A binder for this site on a fumarylacetoacetate hydrolase family protein has to accommodate mixed chemistry. Greasy methionine and leucine side chains lie among acidic, basic and neutral polar groups, and covering a polar group costs it water that the binder may have to replace.

Target sequence: MTFVKIDGKKIEAGKIICLLRSYRAHAEEMGSKVSEKPEFFLKPGTAIIHGGDEIIIPGESDDVHHEVELAVIIGKPGKNISVETAMEHVAGYAVMIDVTARDIQAVAKKAGKPWTVAKGFDTFAPISDGVSASRVPDPRNLEIWLKVNGQYRQRSCTGMMIYSIPEIISHISGIMTLEAGDIIATGTPEGVSRLVPGDAVTAGIGSVGEINVSVSKCPVKR

Starting minibinder, 94 residues: MKEIVKRYAERAEEILKEAIKNNKSPEEIAEEFLKLYRELVKELAEEGLATPKIKLDLYPFFSNFFYQYLIKHGGDDEKADRLWDILWKLRDSI

In silico complex, binder last:
């Protein structure tokens, strides 16, 4: 069963909605323009893993990357949510890693095709235990970081996000209904890098929490 | 306002190049950062542009600029991480 915890209580996980290029420095790192409106894609719930689990590099990819992201967990359902009321819909926050097969993504991007094949592998959404929204009064003023084998690869501030959390919620809810347990991954800062089998990955966001996962590999597919 | 921020970003780069050339300590670099940031905020205030939202955006923009520049060009990741720790602690007092 796919779930996320908030203050130790399990909530059935819903849609995983991930923003594209929501940190300006990361968009520049990827050679991309910043959009005037938030863009997003989905990851399937079957991608979810938890602390102590493994990111499994699939045989289809030689270039799997980490992307640490602040995850916003929806509590109150809604559609067409205004910016002014958006925060009322937030149950809490967690740390997520938006794992990406970058080589597969590059092919899909060049061909103008959907990114599901690069983002949707099993294990490609590690998510931490979360905390209730009331414990994080200022989610745009948090340190966000990721280490591989004890060395920082990503390190930034959630204040570097291009869009505010209310703006993100309002935009997404104009396209699809948000439901309790839906997860919005709000983007990643610069510093994404390749993972290899045997890597130890730790990621964290200020008062939100931390997650530790290891990296292994499936047999190479030819 | 973009013109003002751009000028300060150019000055930040010059500060960082000099800091690397002269092997300045994280503490010395943090002092240069604070001086630059305070001048930026003062200039924005004189132009009627210094809102709480703008201050909230600009501090992390410049502190991240300093950190990432040292990671990419400085050759001493421990120095860059020490600078980050200093600037992160100071952000609440600015």

All structures and binding effects here are computational predictions, with no experimental measurement behind them.

The starting design meets the target through its helices 3 and 4. Each trial makes substitutions in the incumbent, the best design so far, and is judged against it.

## Trial 1: Positions 61 and 85

What does F61R/D85N, spanning helices 3 and 4, do?

Result: The variant is predicted to bind worse. Arg61 touches target Met160 as Phe61 did, but brings charge to a nonpolar neighbor. Asn85 reduces a salt bridge with target Arg155 to a hydrogen bond. Either could outweigh the hydrogen bond that binder Asn64 gains with target Glu190.

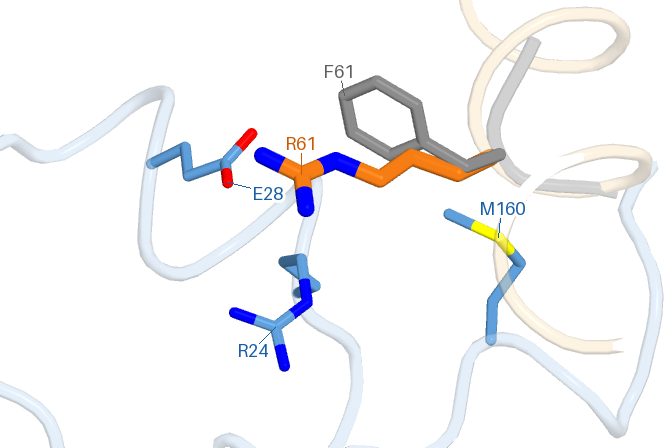
F61R beside target Arg24, Glu28 and Met160, with the old side chain gray, the new one orange and target residues blue. Only one of the repeated predictions is pictured each time, with dashes for its possible hydrogen bonds; some don't hold up in repeat predictions, and the text doesn't count them.

## Trial 2: Positions 61 and 64

How does F61V/N64V in helix 3 fare?

Result: It is predicted to bind better and becomes the incumbent. Both positions keep touching target Met160, and Val64 also reaches target Ser156. Compact nonpolar groups plausibly suit methionine, though neither substitution is tested alone.

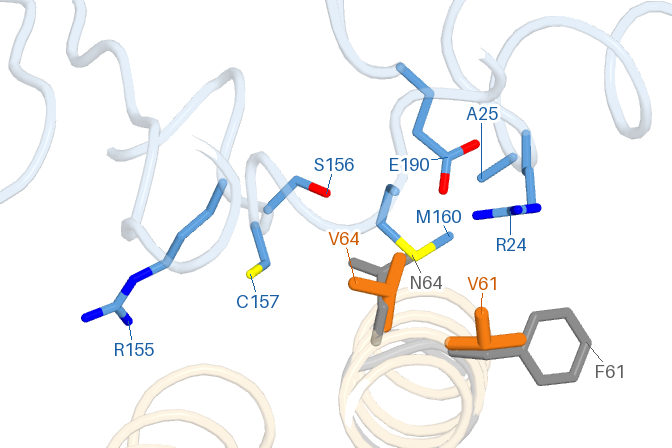
F61V/N64V near target Arg155, Ser156, Cys157, Met160 and Glu190.

## Trial 3: Position 68

Does Q68N, shortening a helix 3 amide, matter?

Result: The score is essentially unchanged, so Gln68 stays. Glutamine rests against target Glu190, while asparagine hydrogen-bonds to it. The new bond may only repay the cost of displacing water.

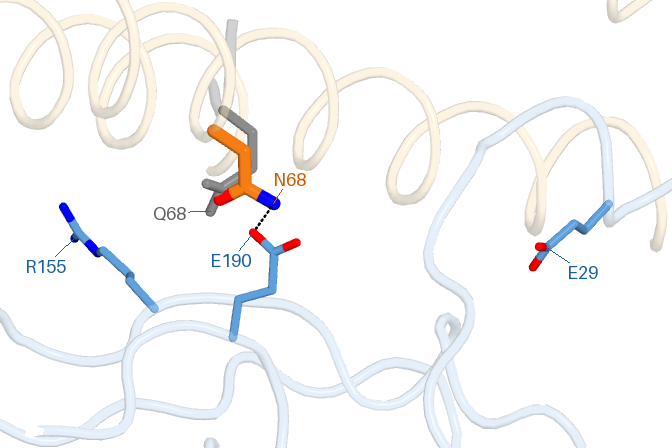
Q68N with target Glu29, Arg155 and Glu190.

## Trial 4: Position 53

What follows from K53R in helix 3?

Result: Arginine is superior by the score and is carried forward. Lys53 sits near the like charge of target Arg140, whereas Arg53 forms a salt bridge with target Asp138. Both are positive, so the gain probably reflects the guanidinium group's reach and geometry.

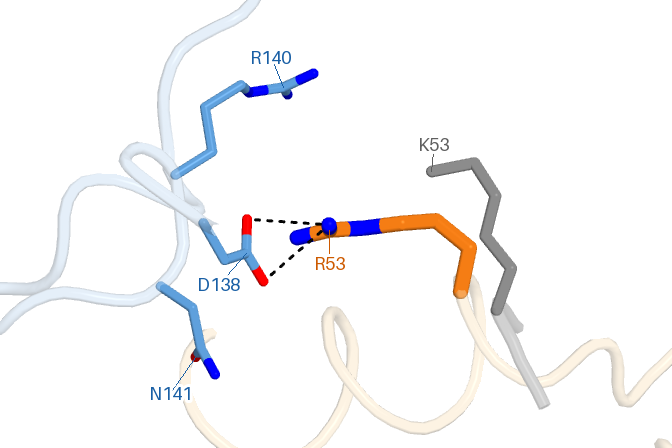
K53R with target Asp138, Arg140 and Asn141.

## Trial 5: Position 53 again

How does R53H compare?

Result: Predicted binding is worse. The bridge to target Asp138 disappears, and His53 finds no lasting partner. Histidine is shorter and usually neutral, which supports the salt bridge as arginine's advantage.

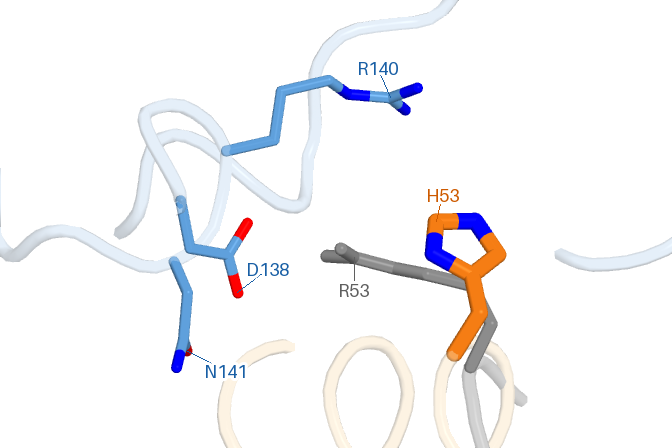
R53H with target Asp138, Arg140 and Asn141.

## Trial 6: Positions 60 and 61

What is the effect of P60N/V61A in helix 3?

Result: The pair is predicted to bind better and joins the incumbent. Asn60 keeps proline's contact with target Cys157 and adds a hydrogen bond to target Asn141. Ala61 touches target Ala27, Met30 and Met160, as Val61 does by this stage. The bond, the smaller side chain or relief from proline in a helix could each contribute.

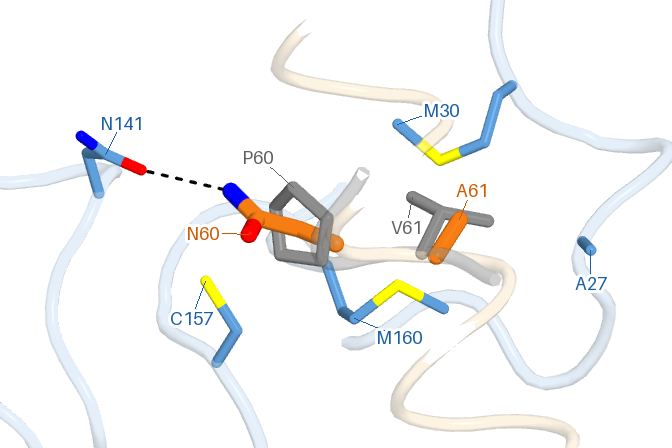
P60N/V61A with target Ala27, Met30, Asn141, Cys157 and Met160.

## Trial 7: Position 56

Does L56I in helix 3 make a difference?

Result: The two designs score about level. Leu56 lies against target Asn141, which isoleucine only grazes, suggesting that a close fit here contributes little. Leucine remains.

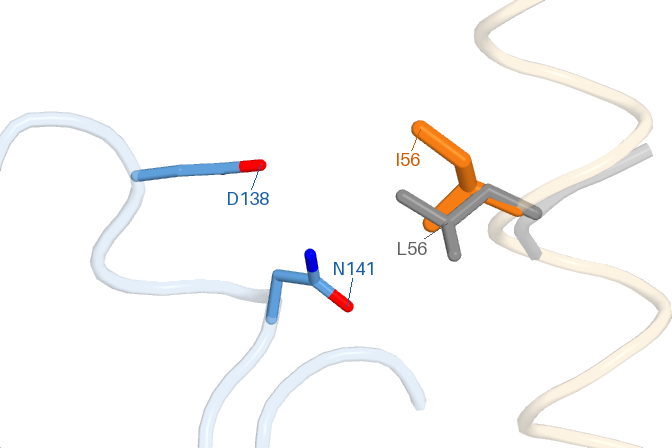
L56I with target Asp138 and Asn141.

## Trial 8: Positions 56 and 91

What happens with L56F/R91I, in helices 3 and 4?

Result: This variant is predicted to bind far worse. Phe56 still touches target Asn141, but Ile91 loses arginine's hydrogen bonds to that residue, including its backbone. The binder shifts, parting its Val5 from target Glu28 and its Asp57 and Leu58 from target Met30. Added bulk or lost polarity could be responsible.

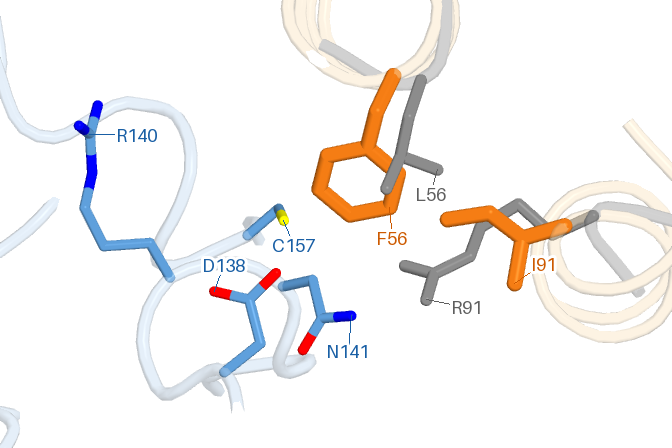
L56F/R91I with target Asp138, Arg140, Asn141 and Cys157.

## Trial 9: Position 68 again

How does Q68N fare in the present incumbent?

Result: Again the score hardly moves. Asn68 keeps touching target Glu190 and hydrogen-bonds to it, giving up glutamine's bond to the backbone of target Arg155. Binder Val5, Asp57 and Leu58 lose their contacts here too, so those appear dispensable. Gln68 stays.

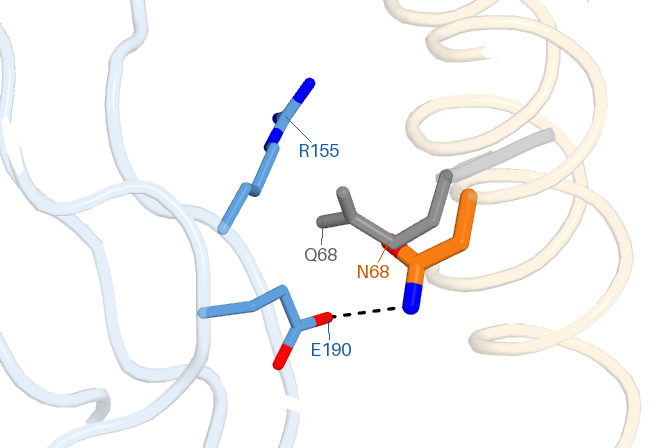
Q68N with target Arg155 and Glu190.

## Trial 10: Position 60

What does N60W do?

Result: Tryptophan is inferior by the score. Like asparagine, it hydrogen-bonds to target Asn141 and touches target Cys157, but binder Arg91 loses its bond to the Asn141 backbone. The large ring may crowd the site, although the contacts do not establish this.

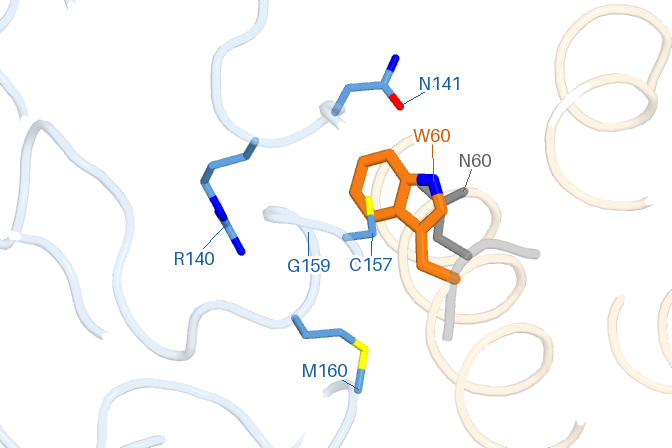
N60W with target Arg140, Asn141, Cys157, Gly159 and Met160.

## Trial 11: Position 91

What comes of R91G in helix 4?

Result: Predicted binding is about the same, and Arg91 is retained. Glycine gives up arginine's hydrogen bonds to target Asn141 and makes no stable contact. Losing those bonds is therefore unlikely to explain trial 8 by itself.

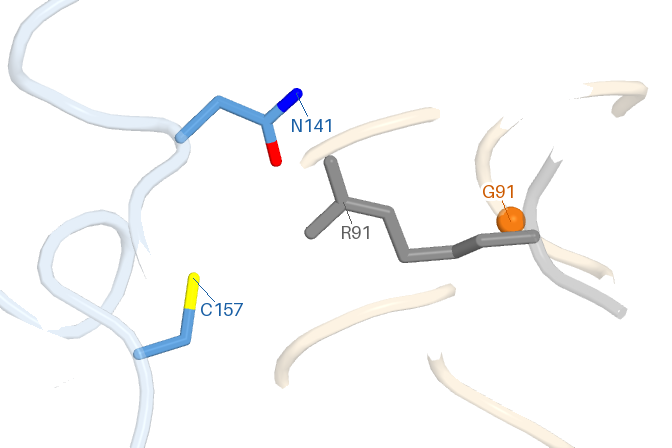
R91G with target Asn141 and Cys157.

## Trial 12: Positions 62 and 67

How does F62V/Y67L in helix 3 compare?

Result: It is predicted to bind worse. Val62 loses phenylalanine's contact with target Ala27, while Leu67 touches target Arg155 as tyrosine did. Binder Val5, Asp57 and Leu58 again disengage. An aromatic face can stack with arginine, and Phe62 may support the fold, so either ring could matter.

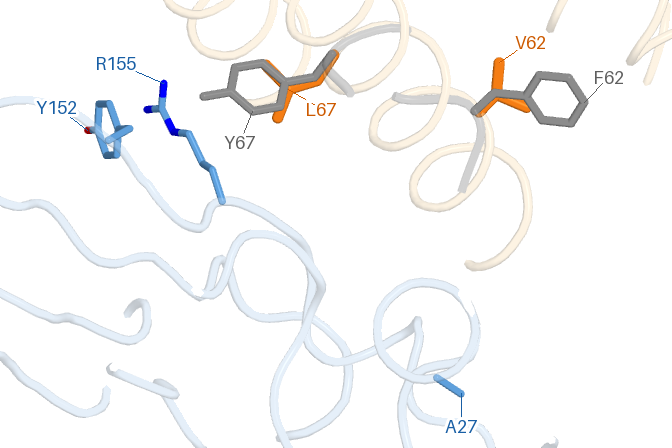
F62V/Y67L with target Ala27, Tyr152 and Arg155.

## Trial 13: Position 5

Does V5I in helix 1 change anything?

Result: The score shows no real difference. Both side chains rest against target Glu28, whose charged end offers little to an extra carbon. Valine stays.

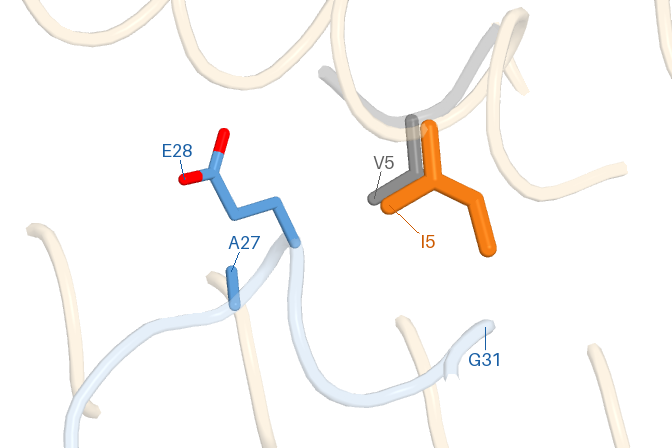
V5I with target Ala27, Glu28 and Gly31.

## Trial 14: Positions 64 and 91

What does V64T/R91E, in helices 3 and 4, bring?

Result: It is far inferior by the score. Where valine fits against target Ser156 and Met160, Thr64 only skims them and Cys157. Glu91 hydrogen-bonds to target Asn141 but loses the backbone bond, and binder Val5, Asp57 and Leu58 lose contact. A hydroxyl beside methionine could be costly, as could the reversed charge, and the trial cannot separate them.

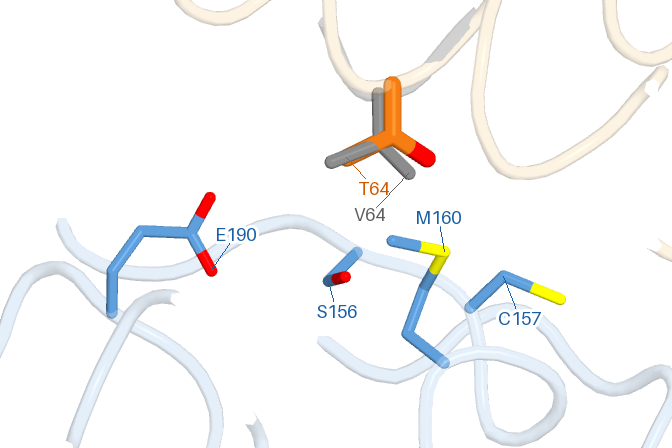
V64T with target Ser156, Cys157, Met160 and Glu190.

## Trial 15: Positions 56 and 57

How does L56Q/D57Q in helix 3 fare?

Result: The variant roughly ties with the incumbent and is not kept. Gln56 preserves leucine's contact with target Asn141, while Gln57 loosens aspartate's contact with target Met30. Position 56 apparently need not be hydrophobic.

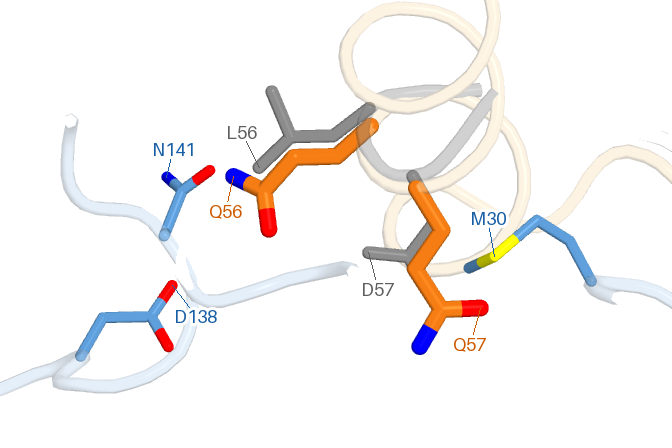
L56Q/D57Q with target Met30, Asp138 and Asn141.

## Trial 16: Position 60 again

What is the effect of N60L?

Result: Predicted binding is essentially unaltered, so Asn60 stays. Leucine keeps the contact with target Cys157 but cannot hydrogen-bond to target Asn141. Binder Val64 also leaves target Ser156, and binder Arg91 loses its backbone bond to Asn141. Since leucine tolerates these losses, size seems a likelier explanation for tryptophan's result.

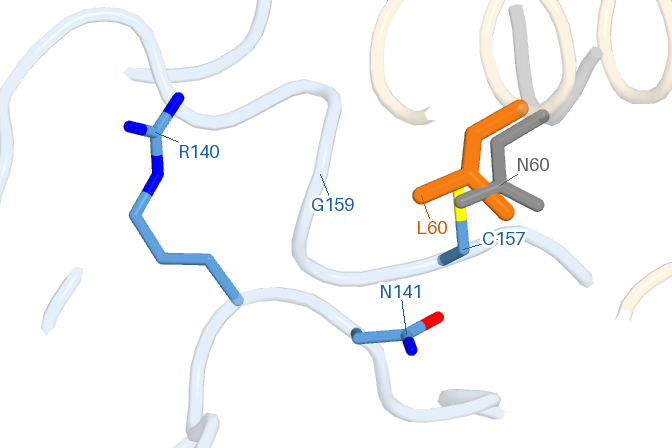
N60L with target Arg140, Asn141, Cys157 and Gly159.

## What the target wants

The best design comes from trial 6 and carries K53R/P60N/F61A/N64V. It is predicted to bind far better than the start, with a confidently modelled interface.

Final sequence: MKEIVKRYAERAEEILKEAIKNNKSPEEIAEEFLKLYRELVKELAEEGLATPRIKLDLYNAFSVFFYQYLIKHGGDDEKADRLWDILWKLRDSI

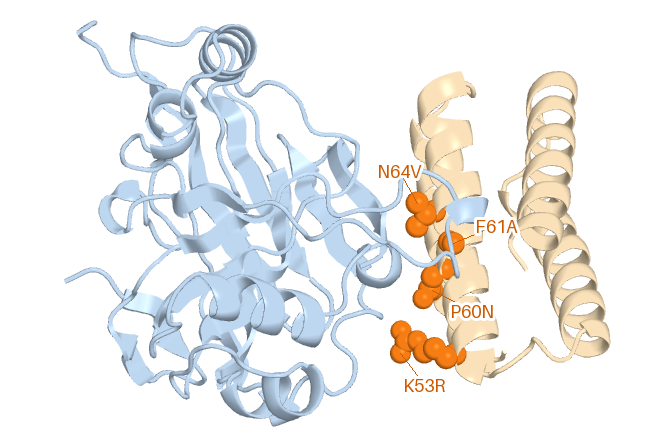
The final complex, with the target pale blue, the binder pale orange and side chains that differ from the start as orange spheres.

The predictions favor arginine at binder position 53, bridging to target Asp138, over lysine or histidine. Around target Met160 they favor small nonpolar side chains, alanine at 61 and valine at 64, though both arrive in paired substitutions. Position 60, beside target Cys157, accepts a medium-sized residue, polar or not, and disfavors tryptophan.

Target Arg155 is met by binder Tyr67, Gln68, Asp81, Trp84 and Asp85. Binder Trp84 and Trp88 cover the target around Glu143, and binder Lys72 pairs with target Glu190. These positions are never tested singly except for 68, so keeping their rings and charges, along with Phe62, is the cautious choice.

Binder positions 5, 56, 57, 68 and 91 tolerate some change, but the predictions disfavor F61R/D85N and F62V/Y67L, and strongly disfavor L56F/R91I and V64T/R91E. Overall they favor a close, compact fit and well-placed charges over added bulk or hydrogen bonds for their own sake.